User: The target is a Neoptera protein, electron transfer flavoprotein beta subunit lysine methyltransferase-like isoform X3.

Its sequence: MLCTTAKGSRLRHLIQQHTEVSRDHLTPEIALHLITPSCELWECKDQAQVPFSDPYWAFYWPGGQAVARYLLDNPKTVCGFHVLDVGSGSGACAIAAAKAGAQSVTANDIDPVAGEAILLNCSLNQVNVNVSLNDIIGNTCFEWDIILLGDVLYDTEFAQRLQPWIKSLQNAGKTIFVGDPGRHAMNVIPKGNLQLLATYSLPPQTNLENRGFSTAFVWKIL

The starting minibinder: SRKLKKKYLKELKDQLQKVIELARKYKKASDDKKKKYLKELKEAVKEFFKLAKEYEKLFPDSADRIDPYLILVDRIMQKFLPEELNQ

Predicted structure:
């Protein structure tokens, strides 16, 4: 669903100007507007500043790539279920869930620029995904069966906030997948609560873009 | 502390913006101004990495948080300052 507000239209235009559509990652089935090495951010026409203050959504991080790859390879994981993608960024995991036959998909991110990028990427891939900009942490998630956590454990303090919420969701019967390349903040989750489902080798060019990570993992929360 | 971490993250984002602006100025500069902007760009990149190293030292458990900024500055260096990469 595309946002039609005047601010949303300006953000989408800026995203299109300063990103490149890329399939050069673990999920070539999914086209994404990304800031690639070819993108020349310094070529901002009629702009005096960086068009995006915090462009994490413009990178396809290794944990998200792993989750999206896993869903595309194992569509029964989400087919017919209601899926929430937390900290969605580019929307790649949400798009993968939609392509895999999820009954409904919500991509959640508190950054409104990420929200517009998700809409653009959904349109690009011809999928329908609901966008939520609310701070979803602590939500009971009654409307969702499956929770996707790609690259959300990037900061130990934030991960400590997430852990009790993750536990609460697991106790409520939600299926929770975590994708991560092995960041330090993963240590917040006890190893006995993680079931390794998949390991993926990242392409060499992705390794350089991912600051030295060459692998990414998918776990299910126990 | 959380307050100090937020301050460093803001300073890193502000410095990234300065690096991008100086790269733009250098790219568009007339020949007589190119040396000035290149020098300013080098100085801004050095200041960025100084801030990044301080952040990583103070907050090793959150080092991955600044990866987007590092990637973007590295790309600017590859384009405009290749000698600084081979230091």
């Amino acid at each position: 669903m595309l946002c039609t507000t005047a601010k949303g239209s300006r953000l989408r235009h800026l995203i299109q100007q300063h990103t490149e559509v890329s399939r050069d990652h673990l999920t070539p089935e999914i086209a994404l507007h990304l800031i690639t090495p070819s993108c020349e951010l310094w070529e901002c026409k009629d702009q005096a500043q960086v068009p995006f203050s915090d462009p994490y959504w413009a990178f396809y991080w290794p944990g998200g790539q792993a989750v999206a790859r896993y869903l595309l390879d194992n569509p029964k994981t989400v087919c017919g279920f209601h899926v929430l993608d937390v900290g969605s960024g580019s929307g790649a995991c949400a798009i993968a869930a939609a392509k895999a036959g999820a009954q409904s998909v919500t991509a959640n991110d508190i950054d409104p620029v990420a929200g517009e990028a998700i809409l653009l990427n959904c349109s690009l891939n011809q999928v329908n995904v609901n966008v939520s900009l609310n701070d979803i942490i602590g939500n009971t998630c009654f409307e969702w069966d499956i929770i996707l956590l790609g690259d959300v454990l990037y900061d130990t303090e934030f991960a400590q906030r997430l852990q009790p919420w993750i536990k609460s969701l697991q106790n409520a019967g939600k299926t929770i997948f975590v994708g991560d390349p092995g960041r330090h903040a993963m240590n917040v989750i006890p190893k006995g609560n993680l079931q390794l489902l998949a390991t993926y080798s990242l392409p060499p060019q992705t390794n350089l873009e991912n600051r030295g990570f060459s692998t990414a993992f998918v776990w299910k929360i126990l | 502390s959380r307050k100090l971490k937020k301050k460093y993250l803001k300073e890193l984002k502000d410095q990234l913006q300065k690096v991008i602006e100086l790269a733009r100025k250098y790219k568009k500069a007339s020949d007589d101004k190119k040396k000035k902007y290149l020098k300013e760009l080098k100085e801004a990149v050095k200041e960025f990495f100084k801030l990044a190293k301080e952040y990583e030292k103070l907050f090793p458990d959150s080092a991955d948080r600044i990866d987007p900024y590092l990637i973007l500055v590295d790309r600017i260096m590859q384009k405009f300052l290749p000698e600084e990469l081979n230091q």

What is the site like?

Expert: The target offers a hydrophobic surface including Ile35, Leu41, Trp42, Phe59 and Trp61, along with acidic Asp54, Asp155 and Glu157 and basic Arg183 and Arg211. All structures and binding changes here are computed, not measured.

User: Each round modifies the incumbent, the best design so far. Would it bind better or worse with glutamate in place of Gln17?

Expert: Neither; predicted binding is similar, so the starting design stays. This first-helix position loses its packing against target Val50, which suggests that contact is dispensable.

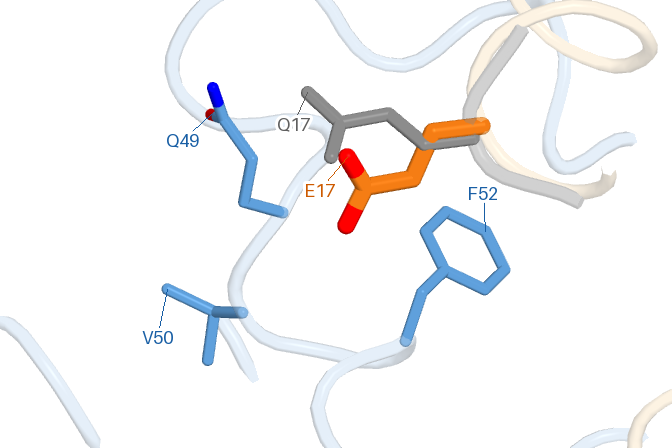
Glutamate (orange) in place of binder Gln17 (gray), with target Gln49, Val50 and Phe52 (blue). Here and below, any dashes link polar atoms that lie close in one sampled model; some don't hold up in repeat predictions, and the text doesn't count them.

User: Are alanine in place of Ser62 and leucine in place of Phe80 tolerated without loss of affinity?

Expert: No, predicted affinity drops. Alanine, in a binder loop, still touches target Asp155 but lacks the hydroxyl to hydrogen-bond with it. Leucine, on the third helix, meets target Trp42 as phenylalanine does, though without an aromatic ring. Either change could be responsible.

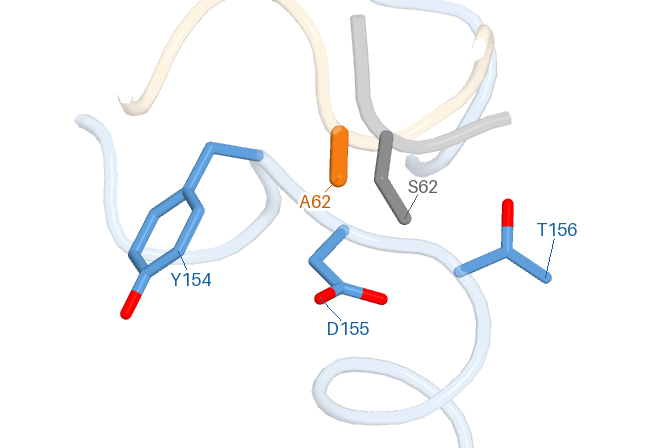
Alanine in place of binder Ser62, with target Tyr154, Asp155 and Thr156.

User: If built, would a variant with tryptophan in place of Asp61 and glutamine in place of Arg75 beat the incumbent?

Expert: Probably not; it is predicted to fall short. The loop tryptophan keeps a backbone hydrogen bond to target Thr156 but loses aspartate's bond to target His184. On the third helix, glutamine gives up arginine's salt bridge to target Glu209 and its hydrogen bonds to the target backbone at Ile35 and Thr36.

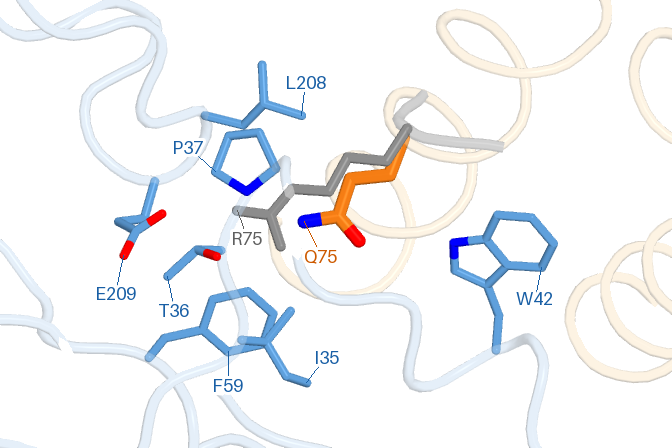
Glutamine in place of binder Arg75, with target Ile35, Thr36, Pro37 and Glu209.

User: Does it bind less well with phenylalanine in place of Asp64 and threonine in place of Ile71?

Expert: Yes, modelled binding weakens. Both sit on the third helix. Phenylalanine lies against target Arg183 and Phe213 but forfeits the salt bridge to that arginine. Isoleucine reaches target Phe59, Trp61, Glu209 and Arg211, whereas the smaller, polar threonine retains only Phe59.

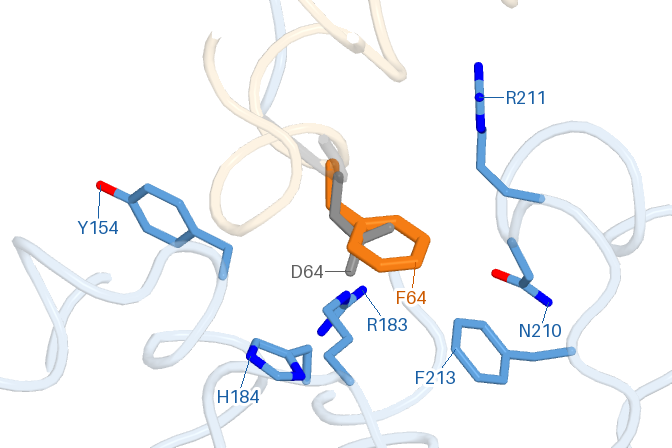
Phenylalanine in place of binder Asp64, with target Arg183, Arg211 and Phe213.

User: Would binding be better or worse with methionine in place of Ile20 and glutamate in place of Asp64?

Expert: Better, the prediction says, and both carry forward. Methionine, on the first helix, keeps target Leu41 and trades Val50 for Trp42. Glutamate preserves the salt bridge to target Arg183 and also reaches Arg211. Longer side chains of similar chemistry may fit better, though neither can be credited alone.

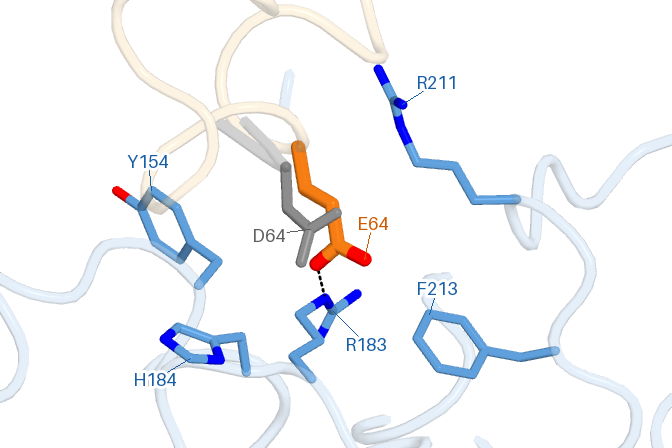
Glutamate in place of binder Asp64, with target Arg183 and Arg211.

User: Does this new incumbent tolerate glutamate in place of Gln17?

Expert: No, it loses predicted affinity. Glutamine only grazes target Ser53, while glutamate settles against target Gln47, and binder Leu72 loses target Phe59. The cause is unclear, but a substitution's effect can apparently depend on the surrounding design.

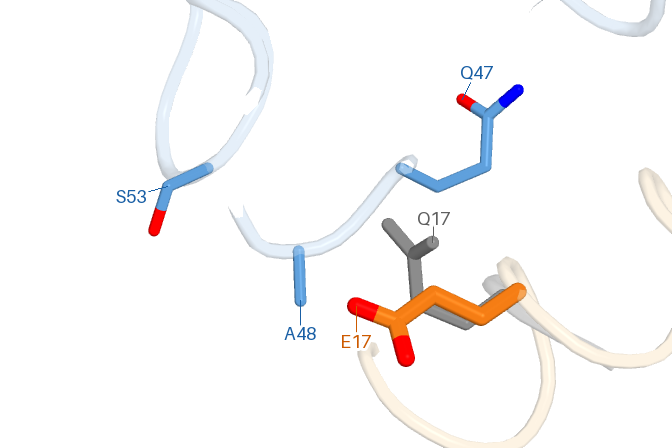
Glutamate in place of binder Gln17, with target Gln47, Ala48 and Ser53.

User: Would a version built with tyrosine in place of Arg75 outdo the incumbent?

Expert: Most likely, yes; predicted binding improves, and tyrosine is kept. It lies against target Ile35, Thr36 and Pro37 without arginine's hydrogen bonds to the backbone, while binder Leu72 shifts from target Leu41 to Ile35. This patch seems to suit a broad ring.

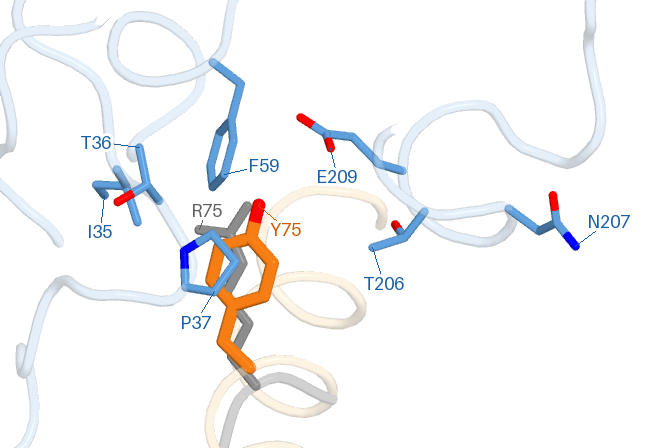
Tyrosine in place of binder Arg75, with target Ile35, Thr36 and Pro37.

User: Is binding weaker with histidine in place of Phe80?

Expert: Yes, it is expected to be. Histidine stays against target Trp42 and even adds a hydrogen bond to it. Phenylalanine's more hydrophobic ring may be worth more than that bond.

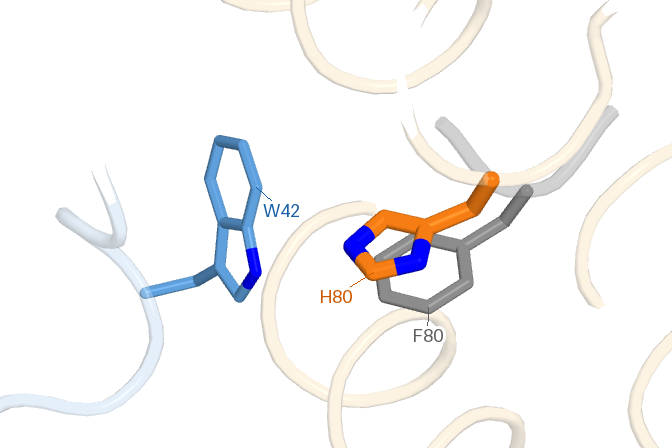
Histidine in place of binder Phe80, with target Trp42.

User: Would it bind better or worse with tryptophan in place of Asp67 and aspartate in place of Ile71?

Expert: Far worse, by prediction. No reliable bound arrangement emerges, so the new contacts are unknown. In the incumbent's third helix, Asp67 forms a salt bridge with target Arg211, and Ile71 covers target Phe59 and Trp61. Replacing that bridge with bulk, or pressing a charge against those rings, could each be costly.

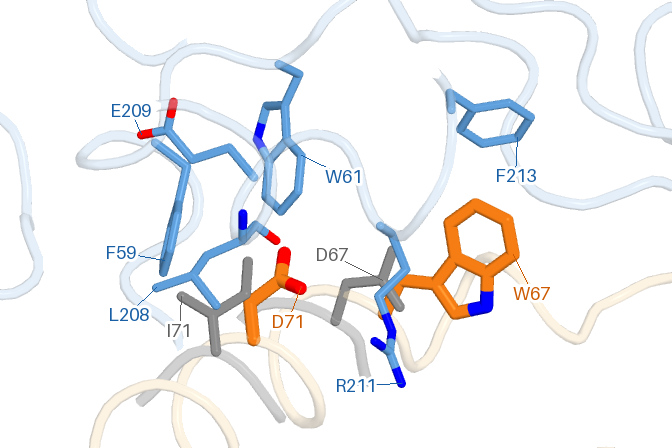
Tryptophan and aspartate in place of binder Asp67 and Ile71, with target Phe59, Trp61 and Arg211.

User: Are methionine in place of Arg24 and methionine in place of Tyr69 tolerated?

Expert: No, computed affinity falls. On the first helix, methionine maintains arginine's contact with target Trp42. On the third, methionine only brushes target Ser53, and tyrosine's hydrogen bond to target Asp54 disappears. That loss is a plausible cause, though it is not isolated.

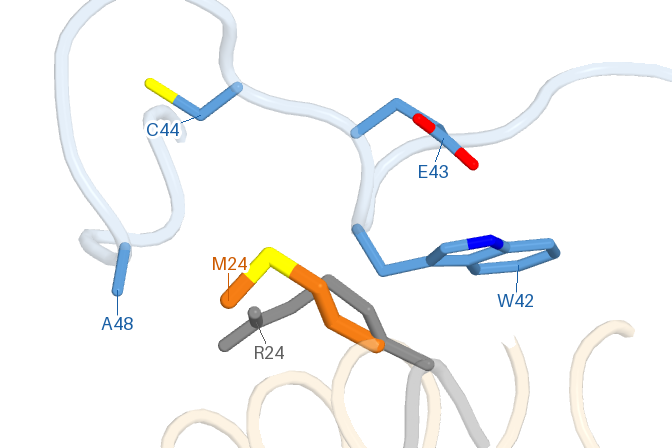
Methionine in place of binder Arg24, with target Trp42, Glu43 and Cys44.

User: Suppose it carried glutamate in place of Gln17 and methionine in place of Leu72. Would it beat the incumbent?

Expert: Probably not; they are predicted to be even, so neither substitution is kept. Glutamate again meets target Gln47. On the third helix, methionine exchanges leucine's target partners, Ile35 and Phe59, for Leu41 and Phe52. That packing might offset a cost of glutamate, but methionine is never tried alone.

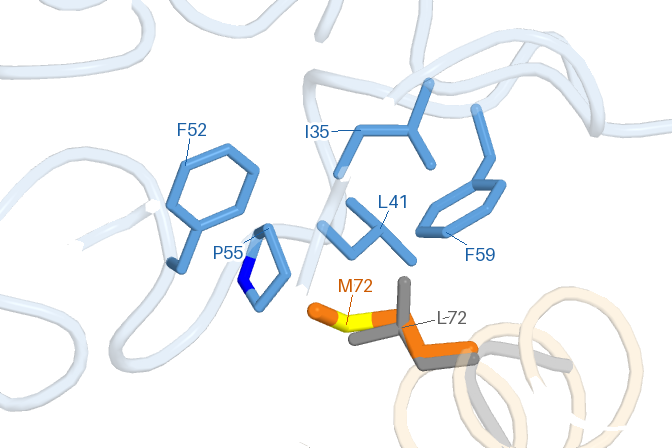
Methionine in place of binder Leu72, with target Ile35, Leu41, Phe52 and Phe59.

User: Does it bind less well with asparagine in place of Lys28?

Expert: No, about as well in the prediction, and the incumbent stays. The shorter, neutral residue loses a salt bridge from the first helix to target Glu43. Binder Lys27 also pairs with that glutamate, perhaps making the bridge redundant.

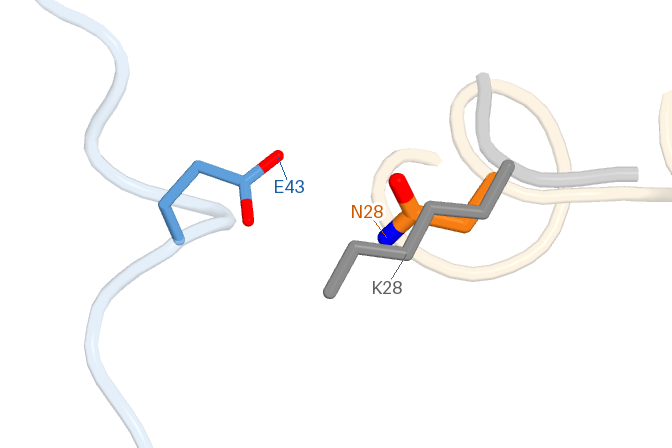
Asparagine in place of binder Lys28, with target Glu43.

User: Better or worse with histidine in place of Arg65?

Expert: Neither; modelled binding is similar, and arginine remains. Histidine, early in the third helix, loses the salt bridge to target Asp54 but preserves hydrogen bonding to target Tyr56, which may be enough.

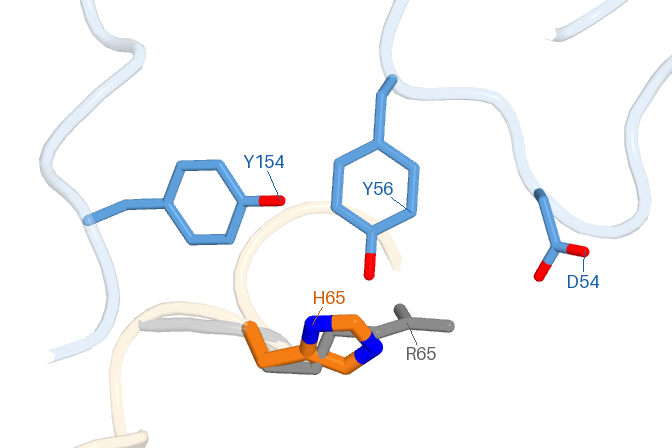
Histidine in place of binder Arg65, with target Asp54, Tyr56 and Tyr154.

User: Can it take valine in place of Ala23 and phenylalanine in place of Tyr75 without losing affinity?

Expert: Yes, predicted affinity is about unchanged, so the incumbent stands. Valine, on the first helix, touches target Trp42 as alanine does. Phenylalanine covers the same target Ile35, Thr36 and Pro37, suggesting that tyrosine's ring matters more than its hydroxyl.

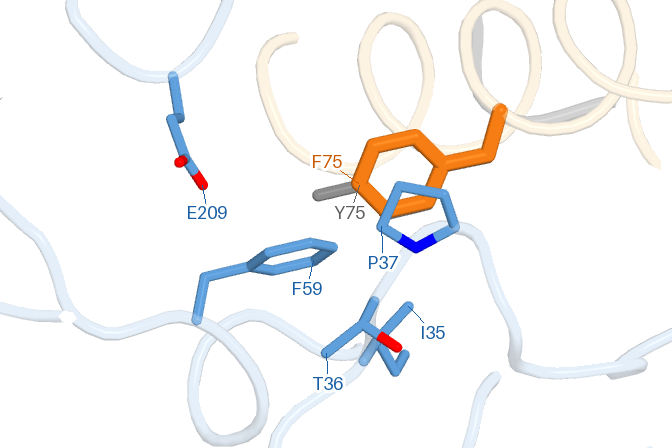
Phenylalanine in place of binder Tyr75, with target Ile35, Thr36 and Pro37.

User: Does leucine in place of Ser62 weaken binding?

Expert: Yes, predicted binding is weaker. Leucine rests against target Asp155 and Glu157, and Asp155 loses both serine's hydrogen bond and its salt bridge with binder Lys5. Together with the alanine variant, this suggests the acidic patch prefers a hydrogen-bond donor.

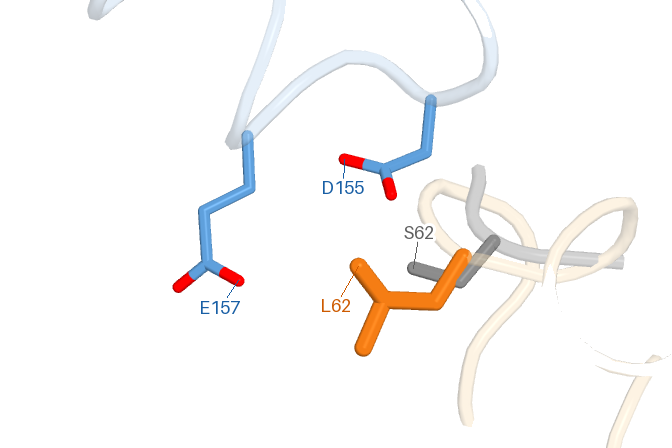
Leucine in place of binder Ser62, with target Asp155 and Glu157.

User: Which design comes out best overall?

Expert: The one with methionine in place of Ile20, glutamate in place of Asp64 and tyrosine in place of Arg75. It is predicted to bind far better than the start, with a confidently modelled interface.

Its sequence: SRKLKKKYLKELKDQLQKVMELARKYKKASDDKKKKYLKELKEAVKEFFKLAKEYEKLFPDSAERIDPYLILVDYIMQKFLPEELNQ

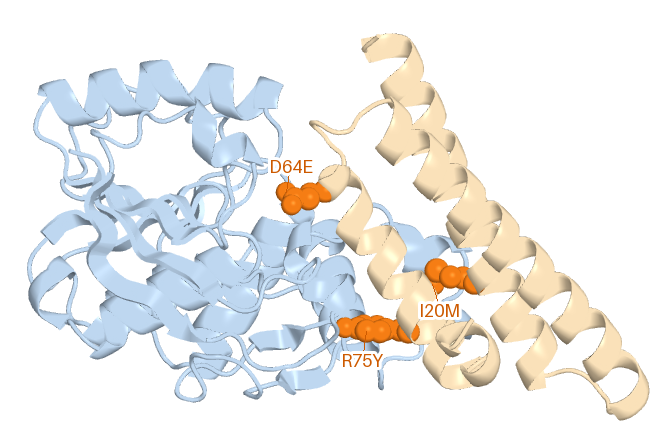
The final complex, with the target pale blue, the binder pale orange and the substituted side chains as orange spheres.

User: What does this target want from a binder?

Expert: The predictions favor a hydrophobic center on the binder's third helix: Pro68, Ile71 and Leu72 around target Phe59 and Trp61, and an aromatic ring at position 75 over target Ile35 to Pro37. Target Trp42 appears to suit nonpolar neighbors such as binder Met20, Ile76 and Phe80.

Around that center, they favor acidic binder residues at 64 and 67 facing target Arg183 and Arg211, and donors at 62 and 69 for target Asp155 and Asp54. The salt bridges from binder Lys28 and Arg65 look optional.

They discourage a nonpolar residue at binder position 62 and histidine at 80. Polar residues at 71 and bulky rings replacing the acids at 61, 64 or 67 also look unfavorable, though that evidence comes only from paired substitutions.